# Exploring an antibody interface on bis(5'-nucleosyl)-tetraphosphatase

A charged helix, neighbouring loops and short stretches of strand form the surface this antibody Fv covers on its target, the asymmetrical bis(5'-nucleosyl)-tetraphosphatase of Macrostomum lignano. All structures and binding effects here are computed, not measured.

Target: MSPAVAASGIVIYRTVSAGVQYLLLHATIEEGLWTPPKGHVDPGEDLRQCAIRETVEECGLKEGADYRLVPDWVHAVSYVAFGKQKSVTYYLGQMSNPDAPIRLSDEHKDFAWCSIERAKELVKFKESIEVLQSAHQYIADMTAKSR

Starting design: VH: EVQLQESGPSLVKPSQTLSLTCSVTGDSIEYRKWSWIRKFPGNKLEYMGYINYGDDTYYHPSLKSRISITRDTSKNQYYLQLNSVTTEDTATYYCASRKLSVWGAGTTVTVSS VL: DIVLTQSPATLSVTPGDSVSLSCRASQSVDESLHWYQQKSHESPRLLIKYASELHSGIPSRFSGSGSGTDFTLSINSVETEDFGMYFCQQRSTWPLTFGGGTKLEIK

Predicted starting complex, target first:
């Protein structure tokens, strides 16, 4: 059985007065799935390059200009969606400007900046919830160290 | 709604440079990859290359010495240049979005003396 | 370069028939195989992406299957607007390549 095409994305977060919020995109064609920006690897890309590219393409956010990748956090997940095995590797990105605009492609019909609790409600699969919880804990740990 | 439209000459002489423009409406070209594809007589399609949002380009190896893809984000246009053309470059040229979900109407270019 | 071989070259059918079009790759492309339709005097239209994912707006009578080297596009109950050329494309390995096409024509 041939493996599925590799995929990667970025858990994008911002910090506002109410707390940490996560960017989720609402897919047009996958029956209401909410996920961080993600997509399939193109020929010649590694997973990090793919995640950065898909974030520009799906929501208009440019690494360096709009967000910075947080070092030392990478989280791979596998799950079954619509009868197919899916595998996604996530990186973590911190917004530089929390109000930077989101520019959706036609592959998504909506987006939301979500608290961790709302984000966990919107993602469908427990493996995705675990990614978000892992990122949330890592952000908390990182913030505590810099104090 | 994204629309793409090719423009340029329909006839180019051998050894000259073929220059085409793709005008894009309904989306900013700044944020995506944009492609050129051509279709030869006999229905053979060739993916020529693309330009990325950082101005990085990727070209079909057989064209690498002759092809240039560029863009002008202020005009929302991207361009194809193909140097030193021969009659074998006669084709219909299409611009298209990265995932080939949106294509221009195509422009037929004949290379002939 | 990955060669994609489409068969048959021409398929003559009556509206209402169900058909299958084959695309074979010279080496594995995993599921990075996509299908396009092109009618006379029109631009290509994306039908299926990643072997089996129906593109937005494409009728459900179209479906795709396969992985690795062997892929199939199926049309359940062909309609008169379905006649034209069908191309497969791989996006697994540079350069990206297309198949030679299958012409679907009215019997």
């Amino acid at each position: 059985m041939s493996p599925a095409v590799a995929a990667s994305g970025i858990v994008i977060y911002r910090t506002v007065s109410a707390g940490v919020q996560y960017l989720l995109l609402h897919a047009t064609i996958e029956e209401g799935l909410w996920t961080p920006p993600k997509g399939h690897v193109d020929p010649g890309e590694d997973l990090r390059q793919c995640a950065i590219r898909e974030t520009v393409e799906e929501c208009g956010l440019k690494e360096g200009a709009d967000y910075r990748l947080v070092p030392d956090w990478v989280h791979a997940v596998s799950y079954v969606a619509f009868g197919k095995q899916k595998s996604v590797t996530y990186y973590l990105g911190q917004m530089s400007n929390p109000d930077a605009p989101i520019r959706l492609s036609d592959e998504h019909k909506d987006f939301a900046w979500c608290s961790i609790e709302r984000a966990k409600e919107l993602v469908k699969f427990k493996e995705s919830i675990e990614v978000l919880q892992s990122a949330h804990q890592y952000i908390a740990d990182m913030t505590a160290k810099s104090r | 709604e994204v629309q793409l439209q090719e423009s340029g000459p329909s006839l180019v002489k051998p050894s000259q440079t073929l220059s085409l423009t793709c005008s894009v409406t309904g989306d900013s070209i700044e944020y995506r990859k944009w492609s050129w594809i051509r279709k030869f007589p006999g229905n053979k399609l060739e993916y020529m290359g693309y330009i990325n949002y950082g101005d990085d380009t990727y070209y079909h190896p057989s064209l690498k010495s002759r092809i240039s893809i560029t863009r002008d984000t202020s005009k929302n246009q991207y361009y194809l240049q193909l140097n030193s053309v021969t009659t074998e470059d006669t084709a219909t040229y299409y611009c298209a979005s990265r995932k080939l979900s949106v294509w221009g109407a195509g422009t037929t270019v004949t290379v002939s003396s | 370069d990955i060669v994609l071989t489409q068969s048959p070259a021409t398929l003559s059918v009556t509206p209402g028939d169900s058909v299958s079009l084959s695309c074979r790759a010279s080496q594995s492309v995993d599921e990075s195989l996509h299908w396009y339709q092109q009618k006379s005097h029109e631009s290509p239209r994306l039908l299926i992406k990643y072997a089996s994912e129906l593109h937005s707006g494409i009728p459900s009578r179209f479906s795709g299957s396969g992985s690795g080297t062997d892929f199939t596009l199926s049309i359940n109950s062909v309609e008169t607007e379905d006649f034209g050329m069908y191309f497969c494309q791989q996006r697994s390995t540079w350069p990206l390549t297309f198949g030679g096409g299958t012409k679907l024509e009215i019997k």

Numbering is sequential along each chain. Binder residues carry VH or VL, and unprefixed residues are the target's. Each trial is compared with the baseline, the best design so far, and only predicted improvements carry forward.

## VL Ser32Arg + VL Arg91Lys

VL Ser32 grazes Val5, and VL Arg91 grazes Pro43. What are these replacements likely to do to binding? Likely diminish it.

VL Arg32 hydrogen-bonds to the Val41 backbone, while VL Lys91 stays peripheral. These contacts do not explain the decline.

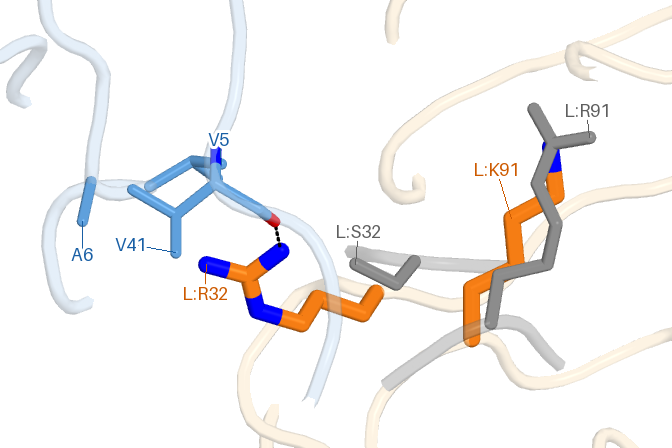
VL Ser32Arg + VL Arg91Lys near Val5 and Val41, with old side chains gray, new ones orange and target residues blue. In every panel, a dashed line is a polar contact in that particular model; the text goes by what most predictions agree on, which may be fewer bonds.

## VH Asp55Gly + VL Arg91Ser + VL Thr93Glu

VH Asp55 has no lasting target contact, and both VL residues skim Pro43. Would this set give a better predicted binder? Yes, and it becomes the baseline.

The contacts hardly change, leaving the gain unexplained.

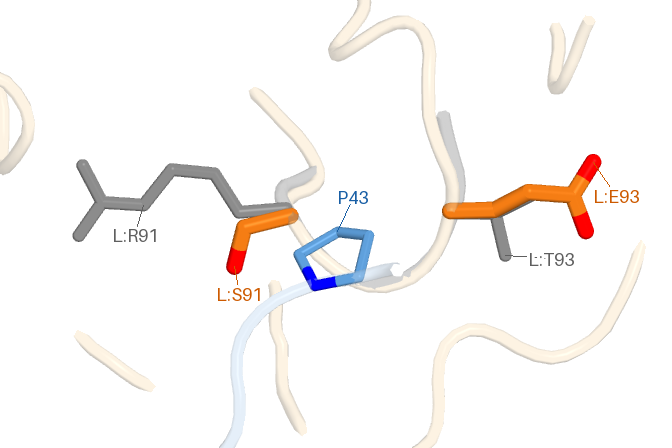
VL Arg91Ser + VL Thr93Glu beside Pro43.

## VH Lys33Arg + VL Ser32Tyr

VH Lys33 forms a salt bridge with Asp42 but lies against the like-charged Arg53. VL Ser32 brushes Val5. Does this pair improve predicted binding? Yes, and both carry forward.

VH Arg33 bridges Asp42 and Glu57, and VH Arg32 gains a hydrogen bond to the Arg103 backbone. VL Tyr32 rests against Val5 and Val41, hydrogen-bonding to the latter's backbone. Arginine's broader charged group, tyrosine's reach or both may help.

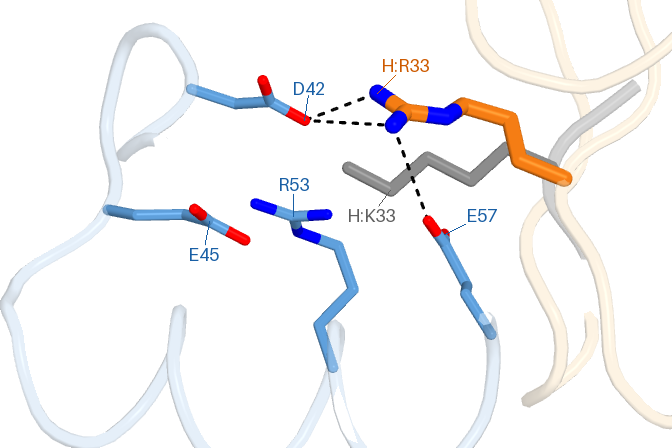
VH Lys33Arg among Asp42, Arg53 and Glu57.

## VL Tyr32Trp + VL Ser52Asp + VL Ser91Lys

VL Tyr32 holds Val5 and Val41, while VL Ser52 and VL Ser91 just reach Lys84 and Pro43, respectively. What is the likely effect on binding? A large loss.

VL Asp52 pairs with Lys84 and VL Lys91 with Asp42, but VL Trp32 keeps only Val5. The new salt bridges may not repay the lost Val41 hydrogen bond and the cost of stripping water from charges.

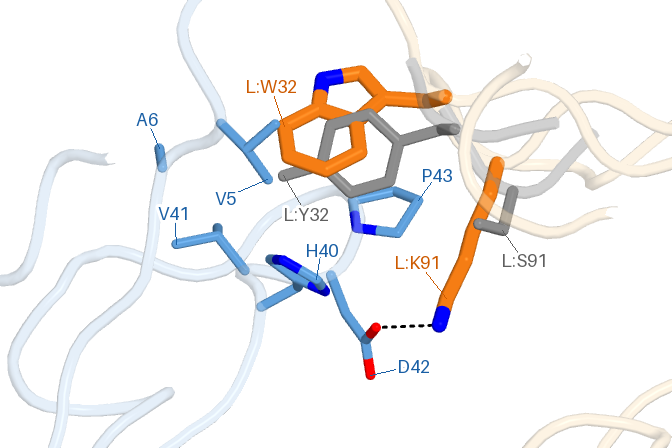
VL Tyr32Trp + VL Ser91Lys near Val5, Val41 and Asp42.

## VH Trp34Ser + VL Ser52Gly + VL Leu54Tyr

VH Trp34 makes no stable target contact, VL Ser52 grazes Lys84, and VL Leu54 grazes Ile29. Would these replacements make a better predicted binder? Yes, and all three join the baseline.

VL Tyr54 only brushes Ile29 and Glu30, and the other two have no steady partner. Elsewhere, VH Arg98 gains Ser105 and a salt bridge with Asp106, while VH Arg33 loses its Glu57 bridge and VH Arg32 its bonds to Val56 and Arg103. The benefit may come indirectly, from loops settling differently.

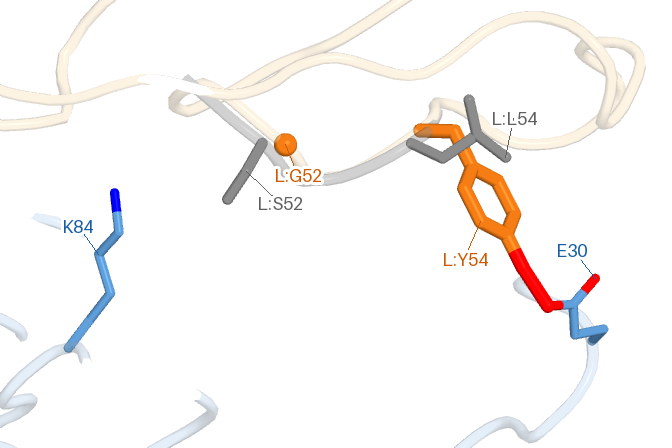
VL Leu54Tyr + VL Ser52Gly with target Glu30 and Lys84.

## VL Glu31Tyr + VL Tyr50His + VL Ser91Phe

VL Glu31 bridges Lys84 and Lys86, VL Tyr50 lies against His40, and VL Ser91 skims Pro43. Does this set improve predicted binding? No, it makes it far worse.

VL Tyr31 meets Ser2, Pro3 and Val5, and VL His50 hydrogen-bonds to His40 and Lys84. Losing both lysine bridges plausibly hurts, as may losing the links from VL Tyr32 to Val41 and VL Lys49 to Glu107.

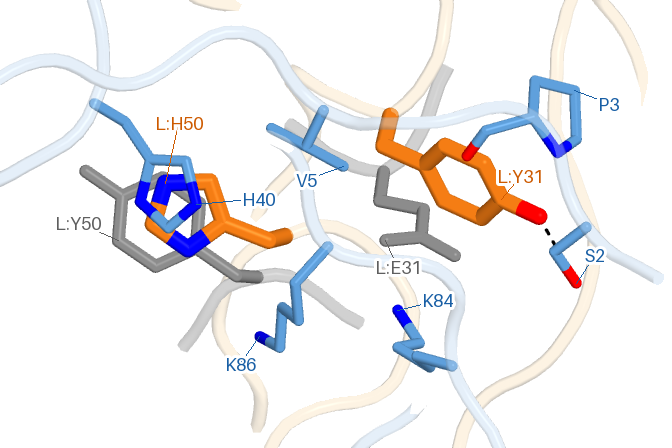
VL Glu31Tyr + VL Tyr50His near His40, Lys84 and Lys86.

## VH Glu30Tyr + VL Tyr50Leu + VL Ser91Trp

VH Glu30 pairs with Lys62, VL Tyr50 contacts His40, and VL Ser91 brushes Pro43. What will this likely do to binding? Likely weaken it.

VH Tyr30 hydrogen-bonds to Lys62, VL Leu50 retains His40, and VL Trp91 adds little contact. Giving up the charge pair may contribute.

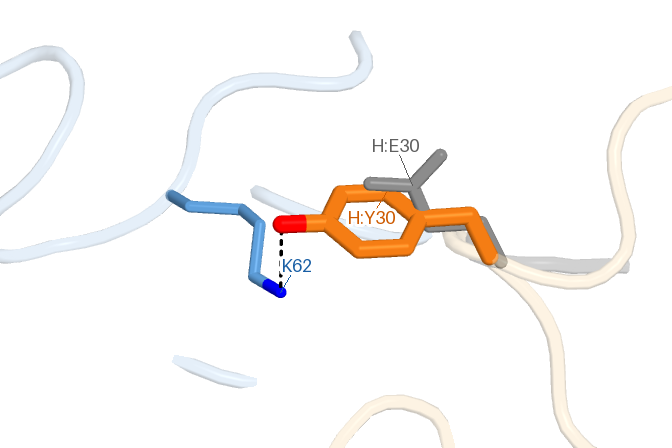
VH Glu30Tyr beside Lys62.

## VH Tyr53Gln + VL Ser56Pro

VH Tyr53 covers Arg53 and Val56 on the helix, and VL Ser56 touches Thr28. Would this pair yield a better binder? No, a worse one is predicted.

VL Pro56 adds Ile29, but VH Gln53 keeps only Val56. The ring's packing against Arg53 may be missed.

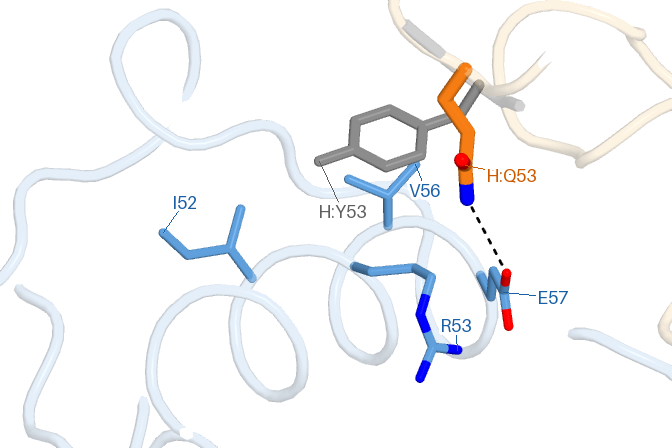
VH Tyr53Gln near target Arg53 and Val56.

## VH Arg32Gln + VH Asp56Ser

VH Arg32 hydrogen-bonds to the Glu57 backbone, while VH Asp56 has no regular target partner. Does predicted binding improve? No, the change is roughly neutral, so the baseline stays.

VH Gln32 merely grazes Glu57, suggesting that the bond is dispensable.

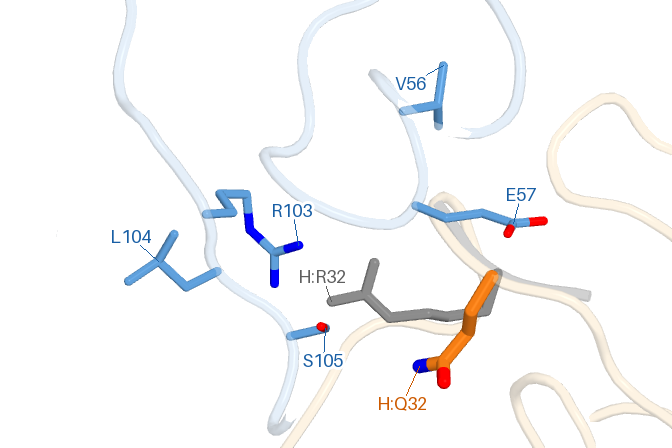
VH Arg32Gln near Glu57 and Arg103.

## VL Ser56Asn + VL Ser92Tyr

VL Ser56 rests on Thr28, and VL Ser92 skims Pro43. What is this likely to do to binding? Likely nothing, and neither is kept.

Both larger side chains repeat the old contacts, suggesting tolerant positions.

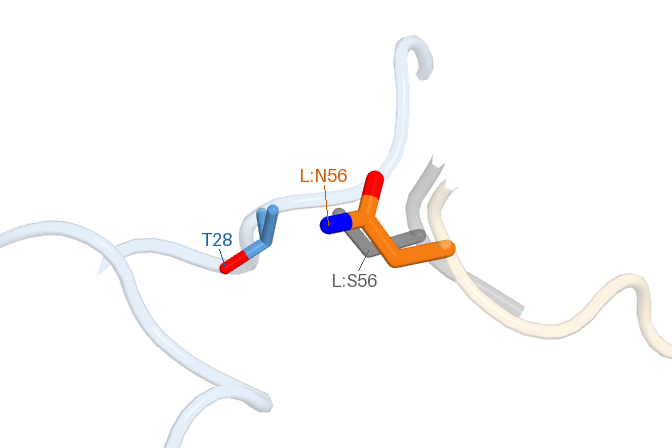
VL Ser56Asn beside Thr28.

## VH Tyr31Lys + VL Ser91Asp + VL Trp94Thr

VH Tyr31 nestles among Val56, Gly60, Lys62 and Arg103, hydrogen-bonding to the last. Both VL residues brush Pro43. Would this make a better binder? No, a far worse one is predicted.

The complex cannot be modelled reliably, so its contacts are unknown. Lysine might sacrifice aromatic packing while repelling Lys62 and Arg103.

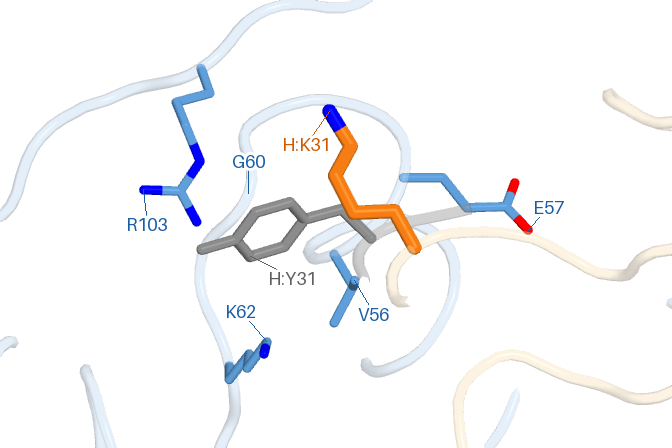
VH Tyr31Lys with Val56, Gly60, Lys62 and Arg103.

## VH Tyr53Phe + VL Tyr32Trp

VH Tyr53 lies on Arg53 and Val56, and VL Tyr32 bonds to the Val41 backbone. Do these aromatic swaps improve predicted binding? No, they worsen it.

Those contacts survive, and VL Trp32 adds Val5 and His40. The contacts offer no clear explanation.

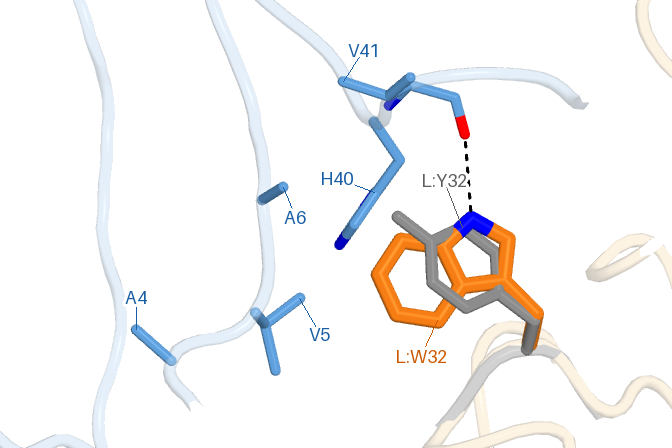
VL Tyr32Trp near Val5, His40 and Val41.

## VH Tyr53Phe + VL Glu31Asp + VL Tyr32Arg

VH Tyr53 covers the helix, VL Glu31 bridges Lys84 and Lys86, and VL Tyr32 bonds to Val41. How is binding likely to respond? It likely weakens.

VH Phe53 keeps its packing, and VL Arg32 bonds to the Ala6 and Val41 backbones. VL Asp31 loses Lys86, so its shorter reach may be one cost.

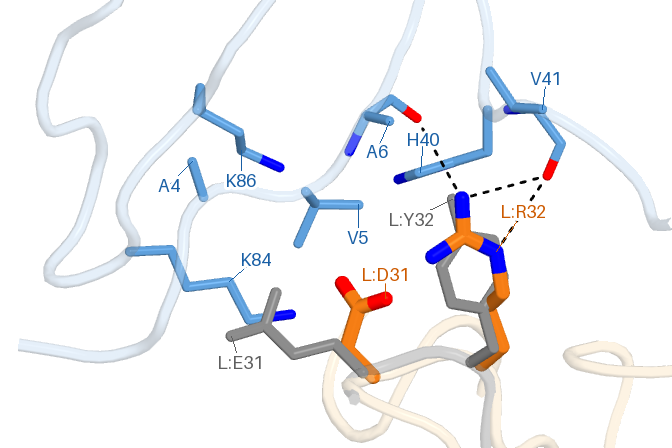
VL Glu31Asp + VL Tyr32Arg near Ala6, Val41, Lys84 and Lys86.

## VH Arg33Pro + VL Glu53Leu

VH Arg33 pairs with Asp42, while VL Glu53 grazes His40 and Lys86. Would the result be a better binder? No, it is expected to be worse.

VH Pro33 touches Glu57, and VL Leu53 has no steady contact. Losing the Asp42 bridge, along with that between VL Lys49 and Glu107, may be responsible.

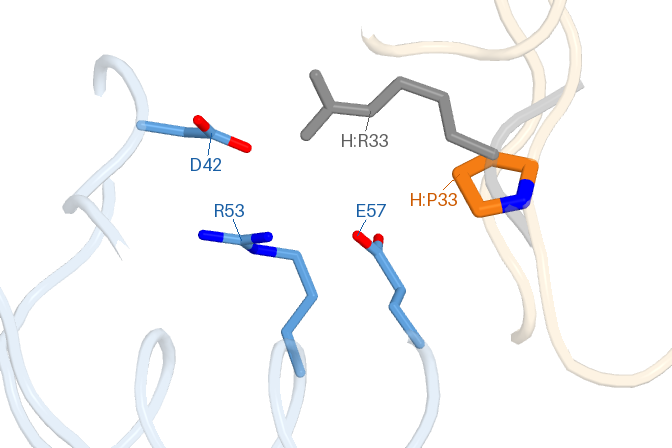
VH Arg33Pro among Asp42, Arg53 and Glu57.

## VH Tyr53Phe + VL Asp30Gly + VL Tyr32Val

VH Tyr53 contacts the helix, VL Asp30 touches Ala4, and VL Tyr32 bonds to Val41. Does this set improve modelled binding? No, it makes it worse.

Helix packing persists, but VL Gly30 loses Ala4, and VL Val32 meets Val5 without bonding to Val41. Either loss could matter.

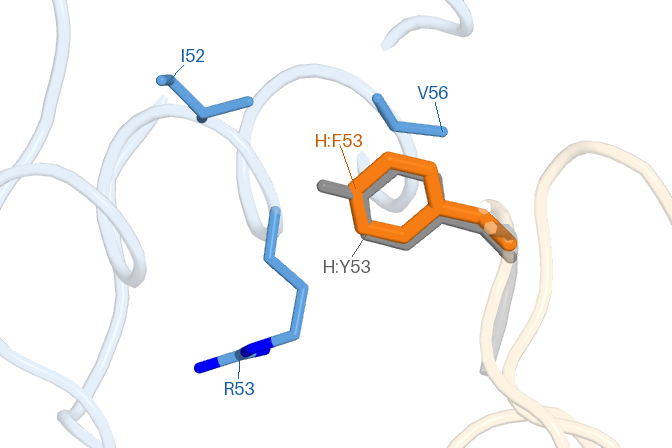
VH Tyr53Phe beside target Ile52, Arg53 and Val56.

## VH Arg32Ile + VH Tyr53Asp + VL Asp30Ile

VH Arg32 bonds to Glu57, VH Tyr53 covers Arg53 and Val56, and VL Asp30 meets Ala4. What is the likely effect on binding? A decline.

VH Ile32 disengages, VL Ile30 shifts to Pro3, and VH Asp53 touches Val56 without pairing with Arg53. VH Asp27 gains a bridge to Arg103 as VH Tyr31 loses its hydrogen bond there. Reduced helix packing may contribute.

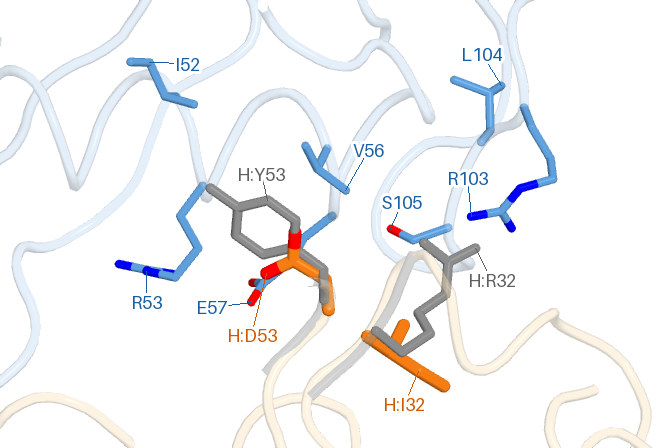
VH Tyr53Asp + VH Arg32Ile near Arg53, Val56 and Glu57.

## VH Tyr31Trp + VH Tyr53Phe

Both tyrosines touch Val56, and VH Tyr31 also hydrogen-bonds to Arg103. Would different rings give a better predicted binder? No, a worse one.

Both keep their packing partners, but the Arg103 hydrogen bond disappears, suggesting that a ring alone is not enough.

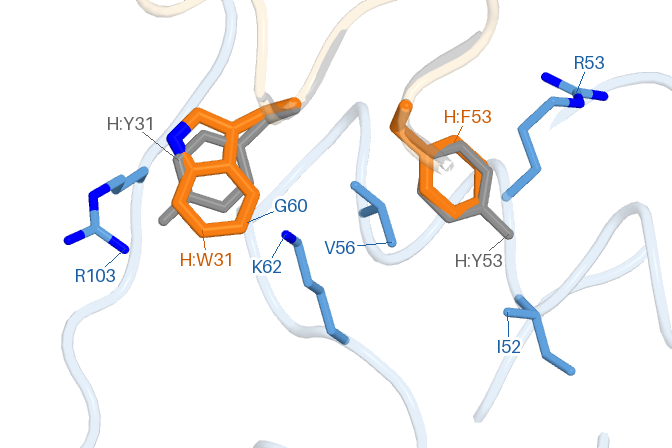
VH Tyr31Trp + VH Tyr53Phe near Arg53, Val56 and Arg103.

## What this target wants from a binder

The best design carries VH Lys33Arg + VH Trp34Ser + VH Asp55Gly + VL Ser32Tyr + VL Ser52Gly + VL Leu54Tyr + VL Arg91Ser + VL Thr93Glu. It is predicted to bind far better than the start, with a confidently modelled interface.

Final design: VH: EVQLQESGPSLVKPSQTLSLTCSVTGDSIEYRRSSWIRKFPGNKLEYMGYINYGGDTYYHPSLKSRISITRDTSKNQYYLQLNSVTTEDTATYYCASRKLSVWGAGTTVTVSS VL: DIVLTQSPATLSVTPGDSVSLSCRASQSVDEYLHWYQQKSHESPRLLIKYAGEYHSGIPSRFSGSGSGTDFTLSINSVETEDFGMYFCQQSSEWPLTFGGGTKLEIK

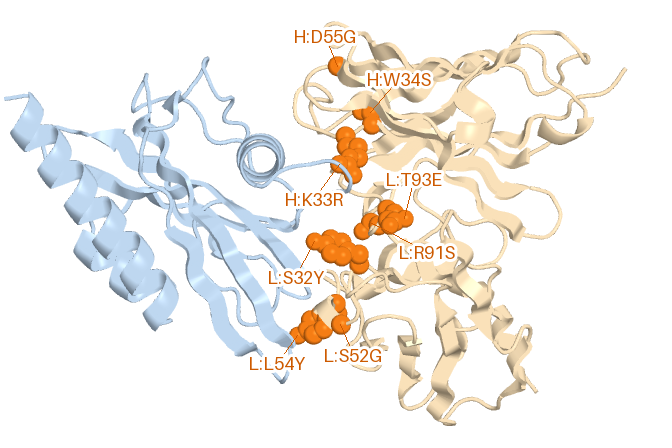
The final complex, with the target pale blue, the binder pale orange and changed side chains as orange spheres.

The predictions favor tyrosines at VH 31 and VH 53 against the helix, at VL 32 by the Val41 backbone, and at VL 50 against His40. Around them, they favor complementary charges: VH Glu30 for Lys62, VH Arg33 for Asp42, VH Arg98 for Asp106, VH Lys99 for Glu54, VL Lys49 for Glu107, and VL Glu31 for Lys84 and Lys86. VH 32, VH 56, VL 56 and VL 92 appear more tolerant.

Because replacements come in groups, these preferences are inferences. The predictions discourage exchanging those tyrosines even for other aromatics, giving up the charge pairs, or enlarging VL Ser91, and extra contacts alone do not ensure a better predicted binder.